The target was a LytR/AlgR family response regulator transcription factor from an uncultured Ruminococcus species.

Target sequence: MKVLICDDDKYIADEIQSKLTEFTDKHKIYFDIDVFYNGVAPMKSDASYDMAFIDIEMPQVNGLTLAAHLKAFNPNIIIFIITSHESYLDDAMDLDVFRYLSKPIDNDRFFRALNTAINYFHSNT

Starting minibinder sequence: SEEKERREIKEFLAELKDFLGKIKRRAEAARKRLGSASGRKDYKNLKKIIKVLERQVEADERALQ

Predicted starting complex, target first:
């Protein structure tokens, strides 16, 4: 699976990457992970991703704008919005994001959501 | 600086508007395929994408005023 992580907080981005690595052995899933600490660089890419973890409030680029960009290249992309802001929920639902998770990231909620996403991915590929 | 930030917003806005134009053309092509399930799915998805991108364009235009 090709995965994008985009968050201007390096600690959060590294935490998500670490959680993905921890998950891989039980499901025999390889994650090819690209990490960005701003939204500008991935907006310039035409790469296709299977899954993305995106913070909403980043300098210059709203994370929902990045999510819309990624959906243009893969309409079936599984998007997690990870944020401390609840004001974007309606816009996230309009874009059919997979999950809207608050910071700080709850470990149990993250892994339950990830497991559901992987089962969904295997059912639709 | 503020001048650098405004220049960066202008450059991003121009690129965003170009991308939005490409997505609108794809949506129009999908609209001509509404007789198929794939055409209907494509059109619905592209319309949602356009809505979000237009909001970002409007926000950036307001920031430059």

All structures here were computed rather than measured, as was every verdict on whether binding strengthened, weakened or held.

The first variant, p.Glu15Leu, was a far better predicted binder than the starting design. Glu15, on the binder's first helix, had only grazed target Lys44, whereas leucine packed against it. A lysine offers a long hydrocarbon stem as well as a charge, and covering that stem probably mattered more here than having an acid nearby. This variant became the incumbent.

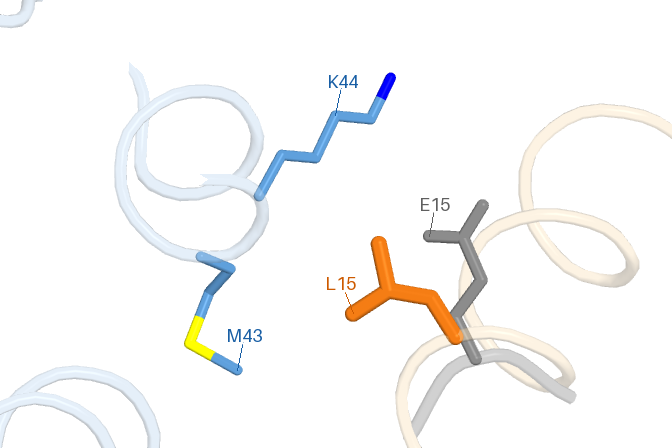
The p.Glu15Leu site beside target Met43 and Lys44, with the old side chain in gray, the new one in orange and target residues in blue. Here and below, any dashes link polar atoms that lie close in one sampled model; a bond that most other predictions lack is treated as absent in the text.

With p.Phe12Gly + p.Asn45Asp, predicted affinity fell. Phe12 had rested on target Met43 and Val61, while glycine scarcely reached target Gln60. Binder residue 45 was peripheral in either form. The first helix picked up contacts with target Gln60 and Val40, but binder Phe19 lost target Phe73, and binder Val52 lost target Leu64 and Ala68. Glycine's poor helix propensity may have contributed, though neither mutation was tested alone. Both were dropped.

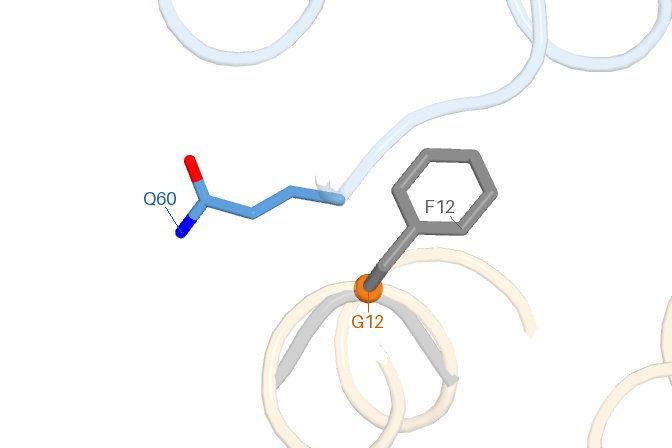
The p.Phe12Gly site near target Gln60, with the old binder superposed on the new pose.

Predicted binding was improved by p.Glu5Lys + p.Arg55Lys, and both mutations were carried forward. Binder residue 5 made no lasting target contact before or after, and Lys55, on the second helix, kept arginine's salt bridge to target Asp91. Binder Glu8 gained a backbone hydrogen bond with target Gln60, but the contacts at the mutated sites did not explain the gain.

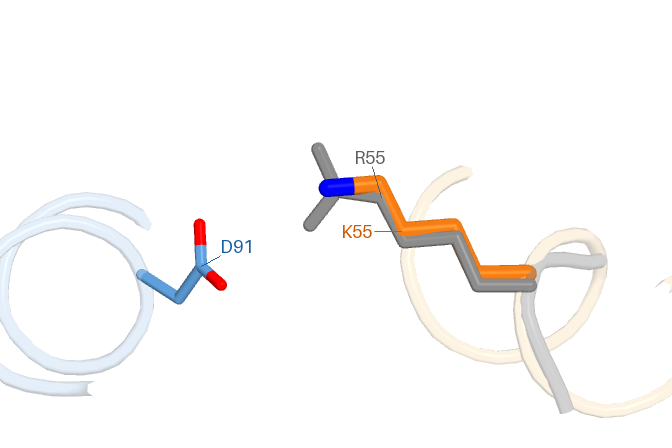
The p.Arg55Lys site opposite target Asp91.

The variant p.Glu8Asn left predicted binding essentially unchanged, so the incumbent stayed. Asparagine preserved the backbone hydrogen bond with target Gln60, suggesting that the interaction did not need glutamate's charge or length.

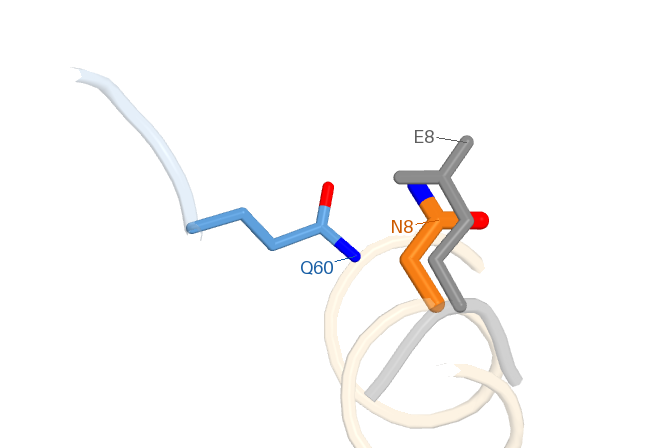
The p.Glu8Asn site with target Gln60.

For p.Leu15Ala + p.Ile49Asp, the predicted effect was strongly negative, and the binder could no longer be placed reliably on the target. Leu15 had covered target Lys44, and Ile49 had sat against target Ala68, Lys71 and Ala72. Alanine would shrink the first contact, while aspartate would push a charge onto a largely nonpolar patch. Either could have done the damage.

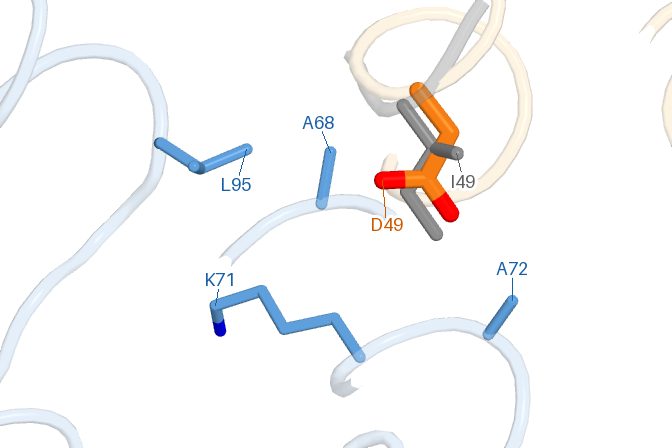
The p.Ile49Asp site by target Ala68, Lys71, Ala72 and Leu95, with the variant superposed on the earlier pose.

Next came p.Glu8Gly + p.Leu53Asn, a much poorer predicted binder with no dependable docking. In the incumbent, Glu8 had its backbone hydrogen bond with target Gln60, and Leu53 only brushed target Thr65 and Ala68. Such modest contacts hardly accounted for the loss. Glycine and asparagine are both weak helix formers, so the binder's own fold may have suffered.

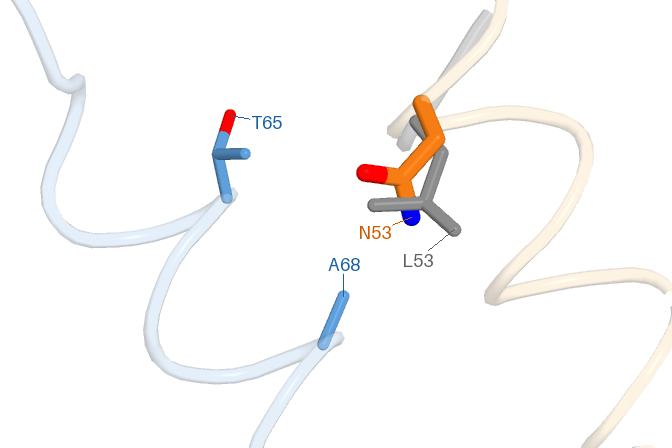
The p.Leu53Asn site near target Thr65 and Ala68, with the variant overlaid on the earlier pose.

On its own, p.Phe19Leu was expected to reduce affinity sharply. The phenyl ring, projecting from the first helix, had spanned target His69, Ala72 and Phe73, and leucine reached only His69. It apparently gave up the ring's broad coverage without supplying another kind of interaction in exchange.

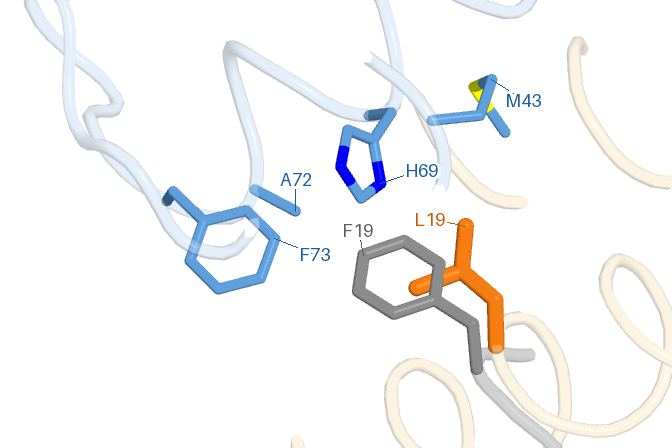
The p.Phe19Leu site among target Met43, His69, Ala72 and Phe73.

Predicted affinity held about steady with p.Asp42Glu, which was not adopted. Neither acid at this second-helix position engaged the target consistently. Elsewhere, binder Leu15 gained packing against target Met43, while binder Glu8 lost its hydrogen bond with target Gln60.

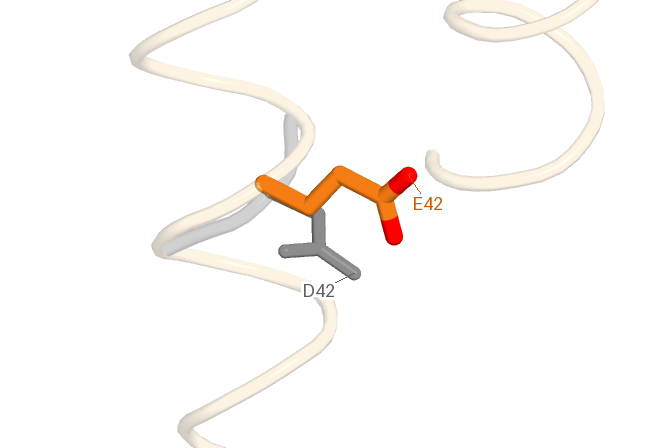
The p.Asp42Glu site, with no target residue near enough to draw.

The combination p.Lys41Gln + p.Asn45Ile + p.Val52Leu greatly reduced predicted binding and left the binding mode uncertain. Binder Lys41 and Asn45 had been at the fringe of the interface, but Val52 had nestled among target Leu64, Ala68 and Leu95. Crowding by the larger leucine was a plausible cause, although the other mutations could not be excluded.

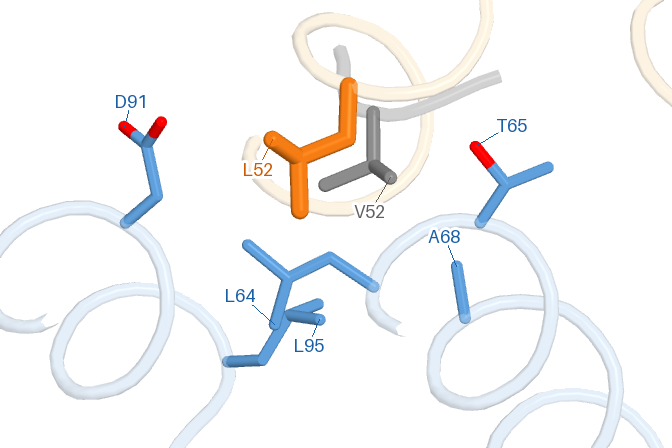
The p.Val52Leu site with target Leu64, Thr65, Ala68, Asp91 and Leu95.

With p.Glu8Gln + p.Ile23Pro, predicted affinity fell steeply, and no trustworthy complex emerged. Glu8 had hydrogen-bonded with target Gln60, and Ile23 had lightly touched target Ala72. Since position 8 had already tolerated an amide, suspicion fell on proline, which lacks a backbone NH and could have kinked the first helix.

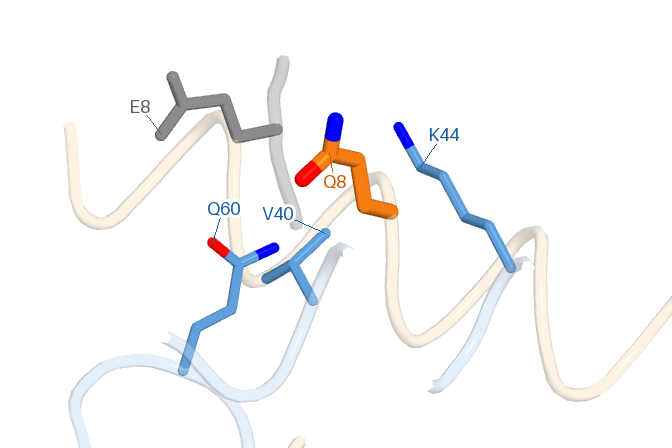
The p.Glu8Gln site near target Val40, Lys44 and Gln60, with the variant placed on the earlier pose.

The variant p.Phe12Ala + p.Phe19Asn + p.Leu53Ile was a better predicted binder and became the incumbent. Ala12 lay against target Gln60, where phenylalanine had reached target Met43 and Val61. Asn19 exchanged aromatic packing for a hydrogen bond to target His69, and Ile53 skimmed target Thr65, Ala68 and His69. Their neighbors took up the packing: binder Leu16 met target Val61, and binder Ile23 met target Ala72 and Phe73. Meanwhile the binder lost its Glu8 hydrogen bond and the salt bridges from Lys48 and Lys55 to target Asp96 and Asp91. Removing both rings may have let the helices settle differently, but no single mutation could be credited.

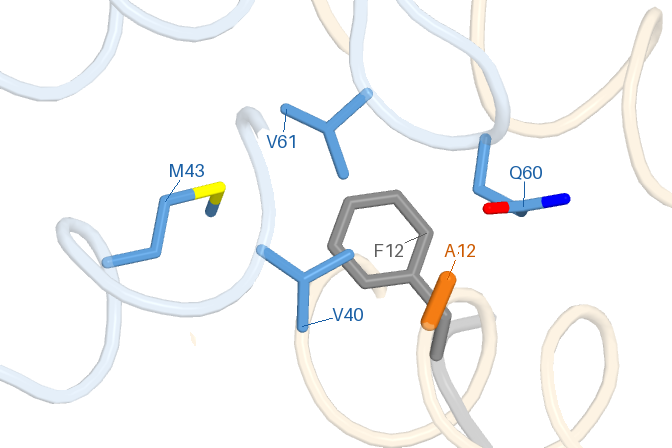
The p.Phe12Ala site with target Val40, Met43, Gln60 and Val61.

The predicted effect of p.Ile49Tyr + p.Lys55Asn + p.Asp60Val was roughly neutral, and the incumbent was retained. Tyr49 kept isoleucine's contacts with target Ala68, Lys71 and Ala72 and added target Leu95, which binder Val52 relinquished. Asn55 lost a faint contact with target Asp91, and binder Val60 leaned on target Gln60 as aspartate had. Binder Asn19 went from hydrogen bonding to packing at target His69, while binder Lys48 regained its salt bridge. Position 49 seemed to have room for a ring, at least in this combination.

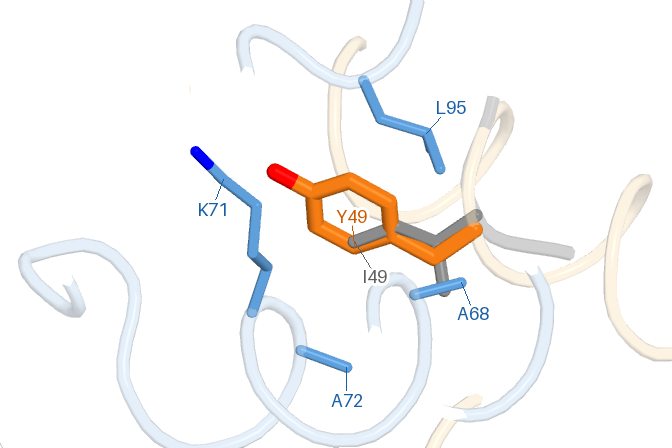
The p.Ile49Tyr site against target Ala68, Lys71, Ala72 and Leu95.

Introducing p.Lys22Met + p.Asp60Glu gave a poorer predicted binder. Met22 packed against target Phe73, which lysine had only grazed, but binder Glu60 kept little of aspartate's contact with target Gln60. Despite new packing on target Val40, Thr65 and Ala72, binder Leu16, Ile23 and Gln56 lost their packing on target Val61, Phe73 and Gln60, respectively. Those losses apparently outweighed the gains.

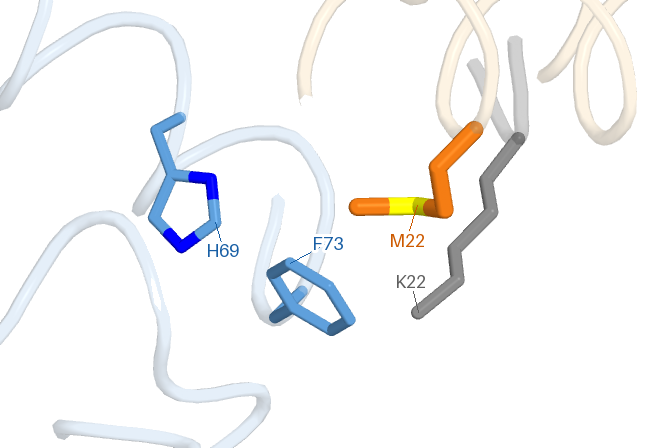
The p.Lys22Met site beside target His69 and Phe73.

For p.Asn19Phe + p.Ile53Leu + p.Asp60Thr, predicted binding was greatly reduced. Phe19 recovered its packing on target His69, Ala72 and Phe73 at the cost of the hydrogen bond, while binder Leu53 and Thr60 made only glancing contacts. Binder Leu16 and Ile23 lost their packing, and the return of the Lys48 and Lys55 salt bridges did not compensate. With alanine at position 12, a ring at 19 may have propped the first helix away from the target, though the other mutations confounded that reading.

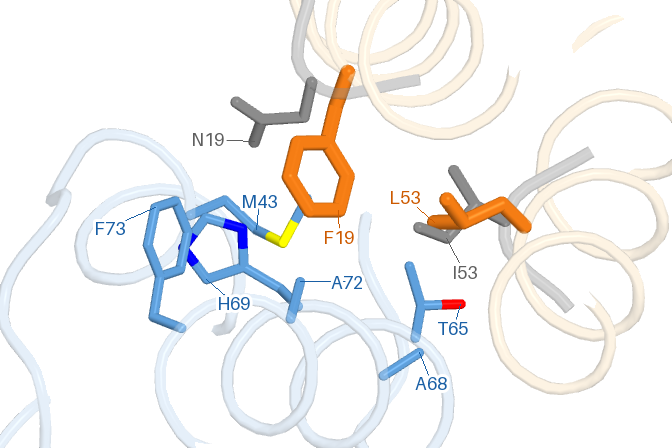
The p.Asn19Phe + p.Ile53Leu sites with target Met43, Thr65, Ala68, His69, Ala72 and Phe73.

The pair p.Ile23Met + p.Gln56Asn was expected to reduce affinity severely, and it yielded no reliable placement. Ile23 had covered target Ala72 and Phe73. Gln56, on the second helix, had hydrogen-bonded to the backbone of target Gln60 and Asn62 and to the Asn62 and Thr65 side chains, while packing on target Gln60, Val61 and Thr65. Asparagine, one methylene shorter, probably could not span that network, although methionine may also have fitted badly.

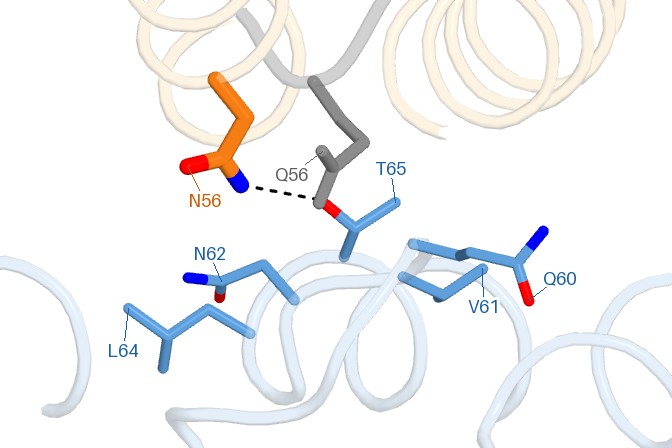
The p.Gln56Asn site among target Gln60, Val61, Asn62, Leu64 and Thr65.

With p.Glu8Thr + p.Leu15Gln, the predicted effect was large and negative. The contacts changed too little to explain it: Thr8 packed on target Gln60, Gln15 still lay against target Met43 and Lys44, binder Asn19 added packing on target His69, and binder Val52 lost target Leu64. A penalty for burying a polar group at position 15 would fit leucine's earlier advantage over glutamate, but that mutation was not isolated here.

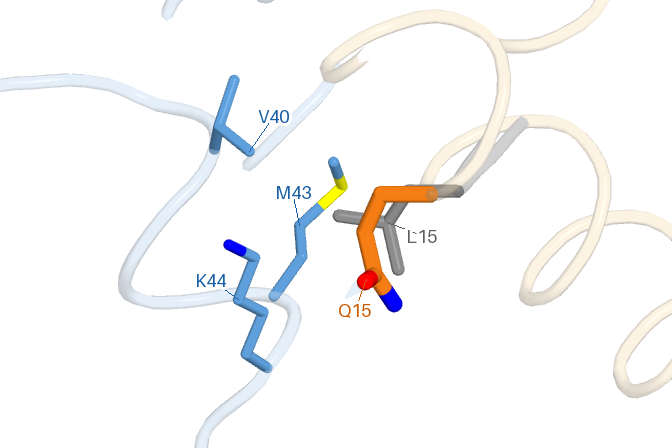
The p.Leu15Gln site by target Val40, Met43 and Lys44.

Predicted affinity rose with p.Asn19Ser, which became the incumbent. Serine kept the hydrogen bond to target His69, while binder Arg26 lost its hydrogen bond to the backbone of target Ala72. No new contact accounted for the gain, but the smaller side chain may have satisfied the histidine with less crowding.

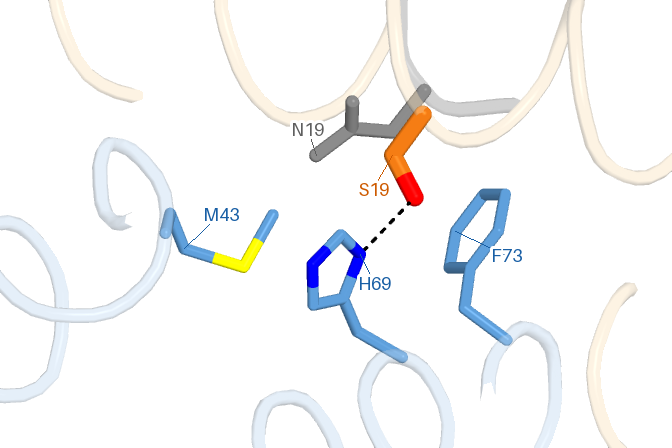
The p.Asn19Ser site with target Met43, His69 and Phe73.

That variant was the best overall and a far better predicted binder than the start, with a confidently modelled interface. It carried p.Glu5Lys + p.Phe12Ala + p.Glu15Leu + p.Phe19Ser + p.Leu53Ile + p.Arg55Lys.

Final sequence: SEEKKRREIKEALALLKDSLGKIKRRAEAARKRLGSASGRKDYKNLKKIIKVIEKQVEADERALQ

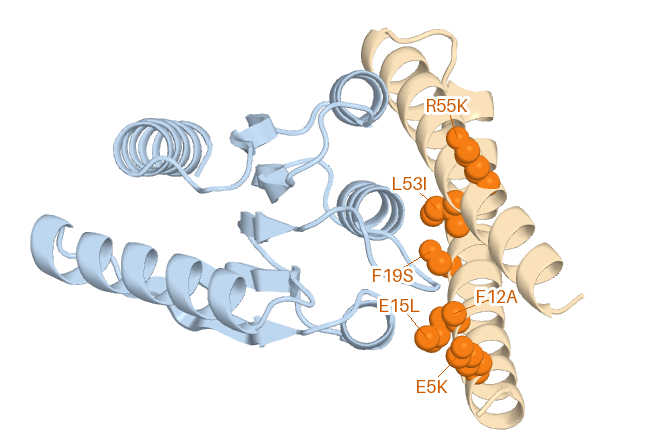
The whole final complex, with the target in pale blue, the binder in pale orange and side chains that differ from the start as orange spheres.

Against this target, the predictions favored close nonpolar packing around well-placed hydrogen bonds. On the binder's first helix, the clearest preference was for leucine at 15, over target Met43 and Lys44. Alanine at 12 and a small hydrogen-bonding residue at 19, preferably serine facing target His69, did well together with Ile53. In that arrangement binder Leu16 covered target Val61, and binder Ile23 covered target Ala72 and Phe73. On the second helix, the favored designs kept a sizable hydrophobic residue at 49 against target Ala68, Lys71 and Ala72, a compact valine at 52 by target Ala68 and Leu95, and glutamine at 56 reaching target Thr65 and the Gln60 to Asn62 loop. Evidence for these second-helix choices came only from combined mutations.

The predictions disfavored simply trimming Phe19 to leucine. They also went against variants with polar residues at binder positions 15 or 53, aspartate at 49, leucine at 52, a shortened amide at 56, or glycine or proline introduced into the first helix, though most of these changes were not tested alone. Salt bridges to target Asp91 and Asp96 appeared dispensable, and not worth keeping at the expense of first-helix packing.